# Fitting an antibody to a charged esterase surface

How can an antibody grip a surface where acids, bases and small hydrophobic side chains lie side by side? Covering a charge costs it its water, so a binder has to offer a polar partner in return while still covering the nonpolar patches. That is the problem posed by these strands and loops of a putative esterase from Gammaproteobacteria.

Target sequence: MDQRLEQVIAHPLHQHLGIETIESESGKARLSIVVGDNVINPAGVFHGGVLYLLCDVCAYAGLLSQLGAHTEAVTHDIHVSVMRGARAGEVVVFESNPVRVGRRIAFIDVSARVDERLIASARVTKTLLDA

Starting antibody Fv: VH: EVQLQQSGPELVKPGASVKMSCKASGYISDYADMHWVKQKPGQGLEWIGYINTDNGFLKYNEKFKGKATLTSDKSSSTAYMELSSLTSEDSAVYYCARGFTMKYWGQGTLVTVSA VL: DIVMTQSPATLSVTPGDRVSLSCRASQSIRIRLHWYRQKSHESPRLLIKYTSELLSGIPSRFSGSGSGSDFTLSINSVEPEDVGVYYCQNGLLVPYTFGSGTKLEIK

The two are predicted to dock like this:
């Protein structure tokens, strides 16, 4: 397991959010979370900001499986379209897929679903930096 | 409503390979897991692995790596499992099941490996 | 691998009885526990997902509870059509292992 992925899993913010699993292979990742009381907005539904954050985390987790040990990635931008909410107690699954991983920039698609119901779709762009 | 139709029973010799199919019909999301499950006669259920039929993400039970190969054809809504180097221990009913929580199940494919 | 232990192996009951089927995971699987029933000569059927969420079309006499590593499926008034083998499944970590099953039968 890439040490950087271990650091993502162990990060205090990610632990606080209650991420259940992160799986990464071949540029792709799957990440799951239960919508707990700590991640709902004032209206009682899955917090949009947490959703945006987890799209970014999922994209990075997937990219790490294709990223050289001395190459770092930082988020250049993230565009998220939220189509539906998720309620407390629901399980949200994030999946990332590389669209293109060039020498200096990577484009990654992320989807978020409750069961097979799509609740959000994102494009994450990472700038790739030589260490 | 999603329905899963599996290919018919197979009688095969030890050492051979067999490839079975699972065709999905009805309302189908492009983003769904197809799982495969083994059940030997009179025994319980054993999870083999899944393939995401949209993006090809695969996970295998380590016990079945090298034994089972999962593939899919998105254009025909069909998932496949190939079993190699068959032995009598591979004689079982094999189910496909679709969804993150395996909500929809096929009818099973009986594989019999006979000397 | 997460080992799922079910008890009892066989449960013989009279229609109308309240029954409880136990499932224990070898480590915490949070709420990611699913219950299936398999009737003779049929495919398994998902009854309960995520510990306590009944699937559409499953009678309300079925319920699920628990969290972490200890889970229970309850039937508050068993009916003859409830006969079959009940399996629990770890839905948290690959491999998504099943328990060995509890056979429910009518006396």
């Amino acid at each position: 397991m890439d040490q950087r992925l271990e650091q993502v899993i162990a990060h205090p913010l990610h632990q606080h959010l209650g991420i259940e699993t992160i799986e990464s292979e071949s540029g792709k990742a799957r990440l799951s979370i239960v919508v707990g009381d700590n991640v709902i907005n004032p209206a009682g539904v899955f917090h949009g900001g947490v959703l945006y954050l987890l799209c970014d985390v999922c994209a990075y987790a997937g990219l790490l499986s294709q990223l050289g040990a001395h190459t770092e990635a930082v988020t250049h931008d993230i565009h998220v379209s939220v189509m539906r909410g998720a309620r407390a107690g629901e399980v949200v699954v994030f999946e990332s897929n590389p669209v293109r991983v060039g020498r200096r920039i990577a484009f990654i698609d992320v989807s978020a679903r409750v069961d097979e119901r799509l609740i959000a779709s994102a494009r994450v762009t990472k700038t790739l930096l030589d260490a | 409503e999603v329905q899963l139709q599996q290919s018919g029973p197979e009688l095969v010799k030890p050492g051979a390979s067999v490839k079975m199919s699972c065709k999905a019909s009805g309302y189908i999301s492009d983003y769904a897991d197809m799982h495969w499950v083994k059940q030997k006669p009179g025994q319980g259920l054993e999870w083999i692995g899944y393939i995401n039929t949209d993006n090809g993400f695969l996970k295998y039970n380590e016990k079945f790596k090298g034994k089972a190969t999962l593939t899919s054809d998105k254009s025909s809504s069909t998932a496949y499992m190939e079993l190699s180097s068959l032995t009598s221990e591979d004689s079982a009913v094999y189910y496909c099941a679709r969804g993150f929580t395996m909500k929809y199940w096929g009818q099973g494919t009986l594989v019999t490996v006979s000397a | 691998d997460i080992v799922m232990t079910q008890s009892p192996a066989t449960l013989s009951v009279t229609p109308g009885d309240r029954v409880s089927l136990s499932c224990r995971a070898s480590q915490s699987i949070r709420i990611r526990l699913h219950w299936y029933r398999q009737k003779s000569h049929e495919s398994p059927r998902l009854l309960i997902k995520y510990t306590s969420e009944l699937l559409s079309g499953i009678p309300s006499r079925f319920s699920g509870s628990g969290s972490g590593s200890d889970f229970t499926l309850s039937i508050n008034s068993v009916e003859p059509e409830d006969v079959g083998v009940y399996y629990c499944q770890n839905g948290l970590l690959v491999p998504y292992t099943f328990g060995s099953g509890t056979k429910l039968e009518i006396k």

Nothing here is measured: structures and binding effects alike are computational predictions. Numbering is sequential along each chain. Antibody residues are marked HC (heavy chain) or LC (light chain), and unmarked residues are the target's. Each candidate is compared with the baseline, the best design so far.

## The heavy-chain face

What does HC K59F/F100Y do to the starting design? Predicted affinity decreases. In CDR-H2, HC Lys59 forms a salt bridge with target Glu25 and lies against Glu23, while HC Phe100 in CDR-H3 covers Val93. The candidate has no reliable pose. Putting phenylalanine beside two acids may be costly, but the replacements cannot be judged separately.

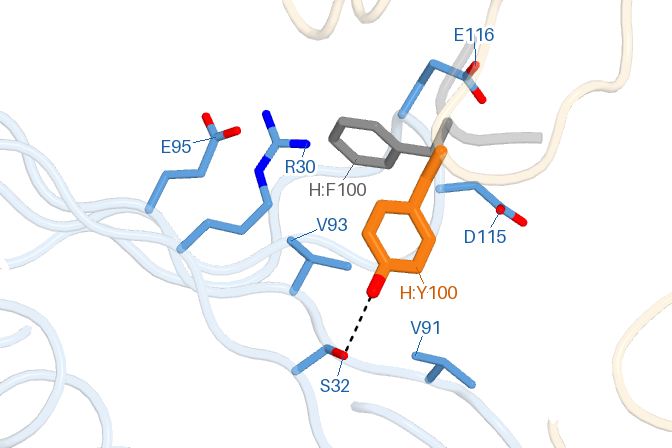
HC F100Y near target Arg30, Val93, Glu95 and Asp115, with the old side chain gray, the new one orange and target residues blue. Only one of the repeated predictions is pictured each time, with dashes for its possible hydrogen bonds; a bond that most other predictions lack is treated as absent in the text.

How does HC N52Y fare in CDR-H2? It is predicted to bind much more weakly. HC Asn52 hydrogen-bonds to target Glu95, and the model cannot place the tyrosine version with confidence. Tyrosine can also donate a hydrogen bond, but its bulk and longer reach probably do not suit this spot.

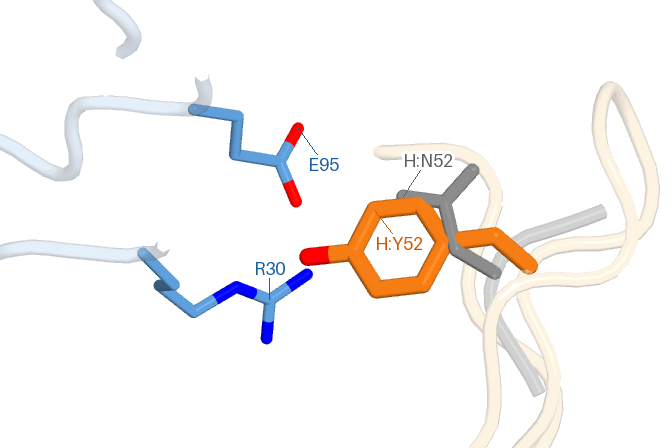
HC N52Y, laid onto the baseline pose, with target Arg30 and Glu95.

What about HC Y50E, in the same loop? This candidate comes out far behind in the prediction, with its placement uncertain. HC Tyr50 both rests against target Arg30 and hydrogen-bonds to it. Glutamate offers a complementary charge, but apparently that cannot substitute for a ring and hydroxyl together.

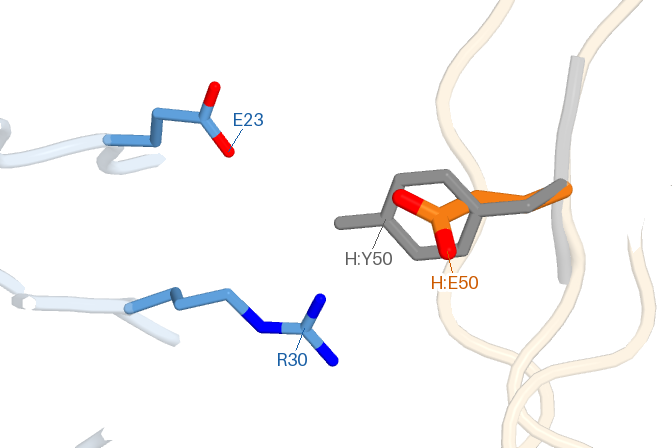
HC Y50E, superimposed on the baseline pose, with target Glu23 and Arg30.

What follows from HC D33E with LC L93V? Predicted affinity falls sharply, and no dependable pose emerges. HC Asp33 in CDR-H1 makes a salt bridge with target Arg30 while sitting near the like charge of Glu95. A longer acid could upset that balance, although the CDR-L3 replacement may contribute, even with LC Leu93 only grazing Thr21.

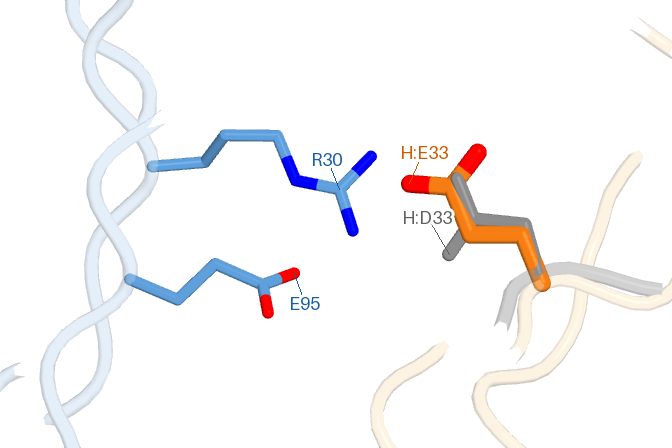
HC D33E, overlaid on the baseline pose, with target Arg30 and Glu95.

Where does HC Y50W/G56P with LC Y96F land? It is inferior by the score, and its binding geometry is unresolved. Tryptophan keeps a ring but removes the hydroxyl that HC Tyr50 offers target Arg30. HC Gly56 and LC Tyr96 only brush Lys28 and Glu23, respectively, though proline could also distort CDR-H2. No single cause can be assigned.

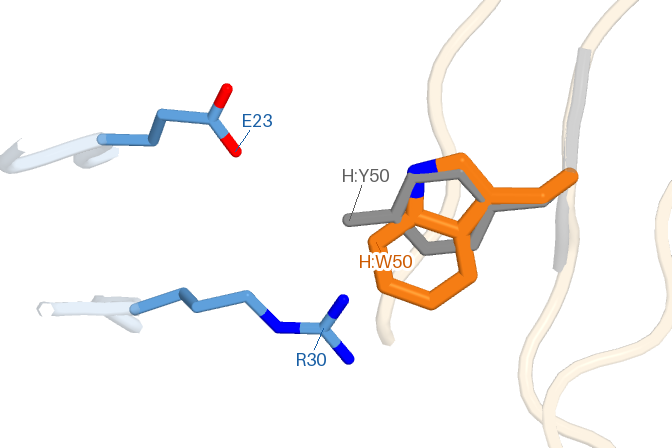
HC Y50W, placed on the baseline pose, with target Glu23 and Arg30.

## CDR-H3 and its neighbours

What is the effect of HC F100H/T101E with LC K49V? The combination is expected to reduce affinity. It removes the salt bridge from framework residue LC Lys49 to target Asp115 and puts an acid at HC 101, which lightly touches that same aspartate. Histidine also offers Val93 a more polar ring than HC Phe100 does. Charge mismatch is plausible, but there is no trustworthy pose to confirm it.

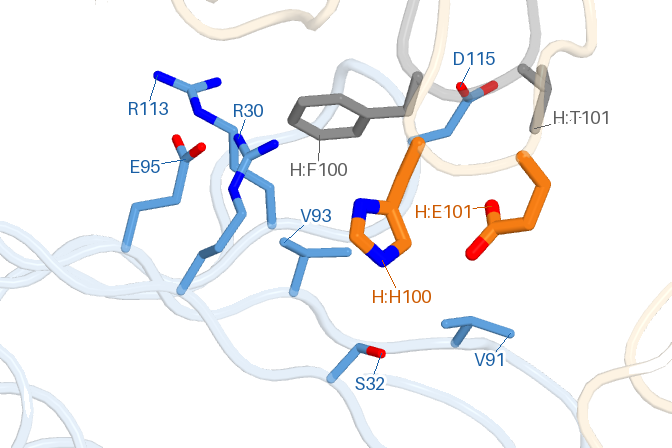
HC F100H/T101E near target Val93, Glu95, Arg113 and Asp115.

And HC Y31N/T101L with LC L92D? Affinity drops steeply in the prediction, which settles on no clear pose. In the baseline, HC Tyr31 leans on target Arg113, HC Thr101 skims Asp115, and LC Leu92 sits against Glu20 and Thr21. Aspartate at LC 92 would trade nonpolar contact for a negative charge beside Glu20, a possible liability that this triple replacement does not isolate.

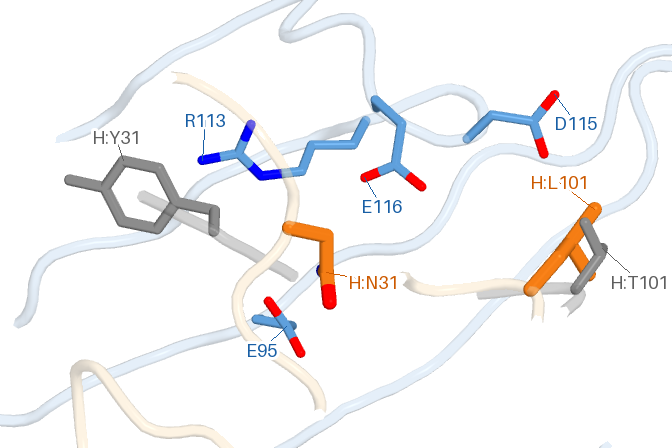
HC Y31N/T101L near target Glu95, Arg113, Asp115 and Glu116.

What happens with HC F100Y and LC V94I? The pair is predicted to bind much more tightly and becomes the baseline. HC Tyr100 keeps phenylalanine's contact with target Val93, adds packing against Arg30 and Asp115, and hydrogen-bonds to Glu95. LC 94 has only a glancing contact with Glu23, before and after.

The contacts point toward tyrosine, whose ring and hydroxyl suit a nonpolar patch bordered by charges, although it is never tested alone. Its presence here also suggests that HC K59F is the harmful part of the first candidate.

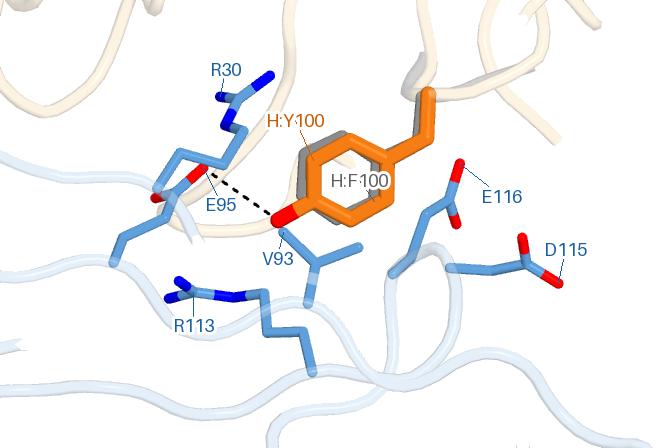
HC F100Y with target Arg30, Val93, Glu95 and Asp115.

## The rim of the interface

What does HC G56L bring to CDR-H2? It is expected to enhance affinity and is carried forward. Glycine just reaches target Lys28, whereas leucine makes no consistent target contact. Elsewhere, HC Tyr31 gains packing and a hydrogen bond with Glu95, and HC Asn55 switches a hydrogen bond from Asn97 to Glu95. HC Tyr100 loses its Arg30 and Glu95 contacts. The benefit may come from a shift in the loop, but these exchanges do not clearly explain it.

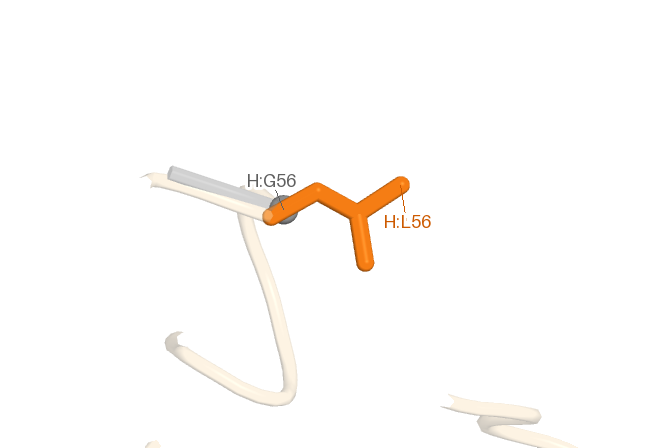
HC G56L, with no target residue close enough to be drawn.

How does HC Y31N with LC Y50D/E53T compare? It is superior by the score, and all three replacements join the baseline. HC Asn31 keeps the hydrogen bond to target Glu95 and the contact with Arg113, giving up tyrosine's packing on Glu95 and Glu116. In CDR-L2, LC Asp50 scarcely reaches Val91, which tyrosine covers. LC Thr53 has no stable target contact, but removes an acid from near Asp115, perhaps easing repulsion.

HC Asn55 returns its hydrogen bond from Glu95 to Asn97 and settles against Lys28. HC Phe57 trades Arg30 contact for Glu25, and LC Arg32 loses a hydrogen bond to Ser32. HC Tyr100 again engages Arg30 and Glu95. No one replacement can take the credit, but HC Y31N is evidently tolerated in this setting.

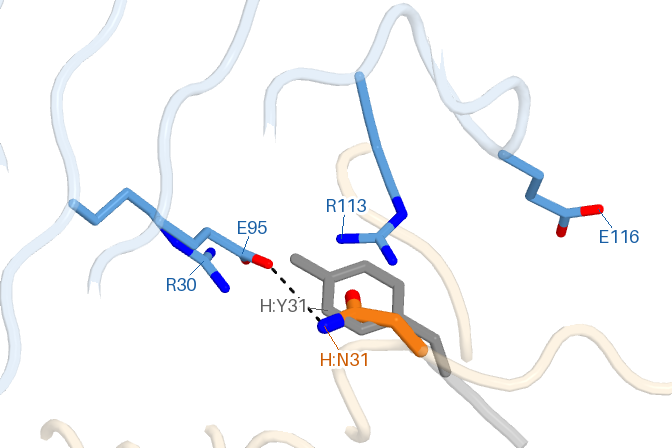
HC Y31N with target Arg30, Glu95, Arg113 and Glu116.

## The light-chain face and the central HC loops

What comes of HC Y100R with LC R32F? Predicted affinity decreases greatly, and the pose becomes uncertain. Arginine at HC 100 replaces the ring that spans target Arg30, Val93 and Asp115, and may bring like charges together. In CDR-L1, LC Arg32 lies against Glu20 and Val91 and forms a salt bridge with Glu20, which phenylalanine cannot do. Either change could be responsible.

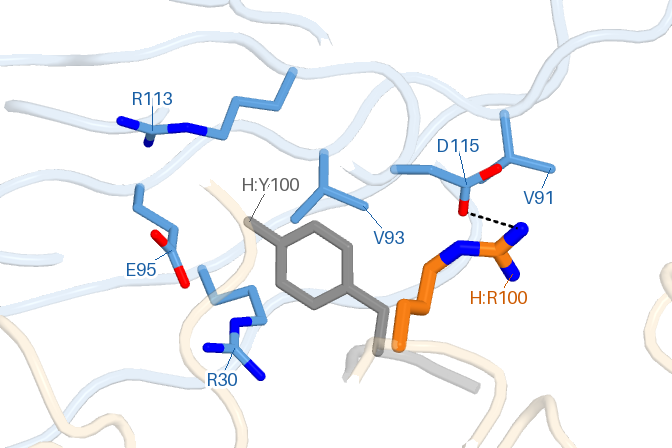
HC Y100R near target Arg30, Val93, Glu95 and Asp115.

What does LC R32F do alone? It too falls far behind in the prediction, without a convincing pose. Phenylalanine might cover target Val91, but it offers no charge to Glu20, so arginine's combination of a long carbon chain and a positive tip seems important. This replacement suffices for a large loss, leaving the effect of HC Y100R unknown.

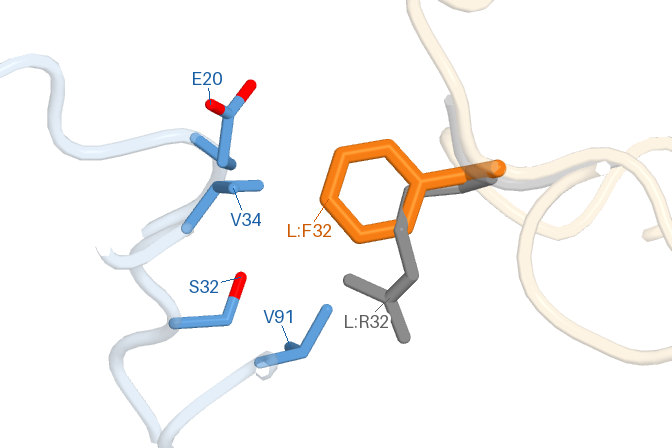
LC R32F with target Glu20, Ser32, Val34 and Val91.

How about HC M34D with LC D50Y/Y96H? Predicted affinity is essentially unchanged, and the baseline stays. Restoring LC Tyr50 recovers packing on target Val91, and LC Arg32 regains its hydrogen bond to Ser32. HC 34 and LC 96 make no lasting target contact in either form. The recovered contacts may be worth little, or the other replacements may offset them.

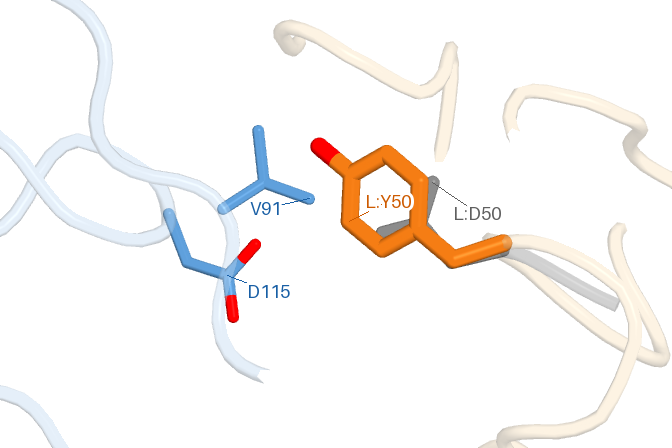
LC D50Y with target Val91 and Asp115.

What is the result of HC F57Y/Y100Q? The pair is markedly inferior by the score. HC Tyr57 retains contact with target Lys28 but loses phenylalanine's contacts with Glu23 and Glu25. HC Gln100 still touches Val93 and Asp115, and hydrogen-bonds to the Asp115 backbone, but no longer engages Arg30 or Glu95. HC Asn31 also loses its hydrogen bond to Glu95. One new bond apparently cannot repay these losses, whose cost cannot be divided between the replacements.

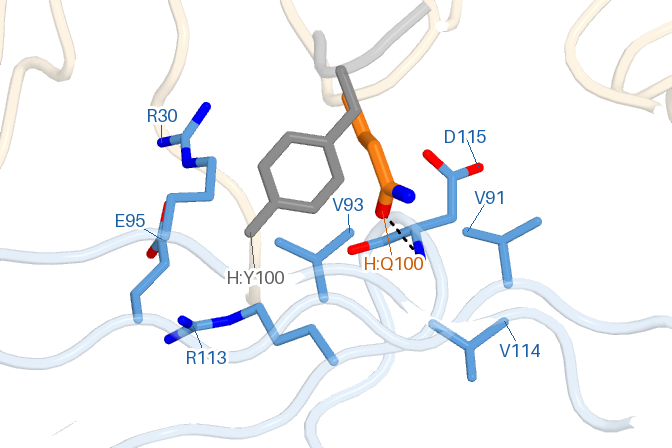
HC Y100Q with target Arg30, Val93, Glu95 and Asp115.

How does LC R30F perform in CDR-L1? It is predicted to bind far more weakly, and its position on the target is unclear. LC Arg30 hydrogen-bonds to the backbone of target Gly18 and lies along Glu20. Phenylalanine has neither a hydrogen-bond donor nor a positive charge, which probably explains its poor fit at this acidic edge.

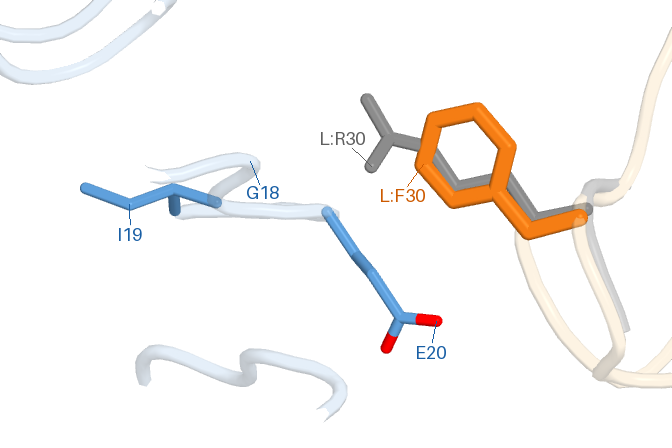
LC R30F with target Gly18, Ile19 and Glu20.

## The complete interface

The best design carries HC Y31N/G56L/F100Y and LC Y50D/E53T/V94I. It comes out far ahead of the start in the prediction, with a confidently modelled interface.

Final sequence: VH: EVQLQQSGPELVKPGASVKMSCKASGYISDNADMHWVKQKPGQGLEWIGYINTDNLFLKYNEKFKGKATLTSDKSSSTAYMELSSLTSEDSAVYYCARGYTMKYWGQGTLVTVSA VL: DIVMTQSPATLSVTPGDRVSLSCRASQSIRIRLHWYRQKSHESPRLLIKDTSTLLSGIPSRFSGSGSGSDFTLSINSVEPEDVGVYYCQNGLLIPYTFGSGTKLEIK

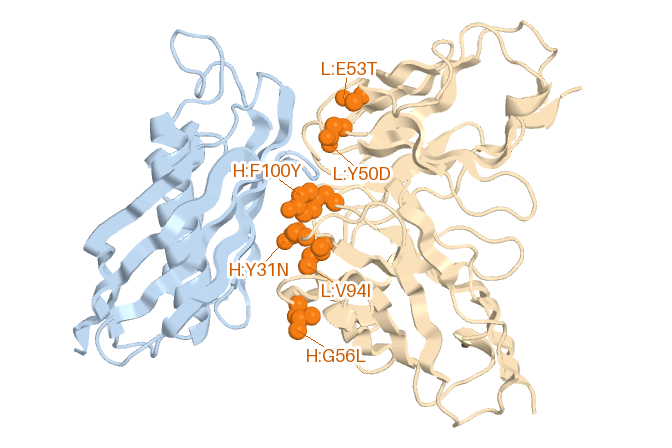
The whole final complex, with the target pale blue, the binder pale orange and side chains that differ from the start as orange spheres.

What does this target want from a binder? Around its Arg30, Val93 and Glu95, the predictions favor tyrosines at HC 50 and HC 100, which combine packing with hydrogen bonding, along with a short acid at HC 33 and compact asparagine at HC 52. HC Asn31 and HC Asn55 supply further polar contacts, HC Phe57 covers Glu23, Glu25 and Lys28, and leucine is preferred to glycine at HC 56.

At the acidic edges, the predictions favor positive side chains: LC Arg30 and LC Arg32 by Glu20, HC Lys59 by Glu25, and LC Lys49 by Asp115. LC Ile31 and LC Leu92 add nonpolar contact with Val34 and Thr21. The clearest things to avoid, each tested alone, are phenylalanine in place of either CDR-L1 arginine, glutamate at HC 50 and tyrosine at HC 52. The support for most other positions rests on modelled contacts and combined replacements, and is less certain.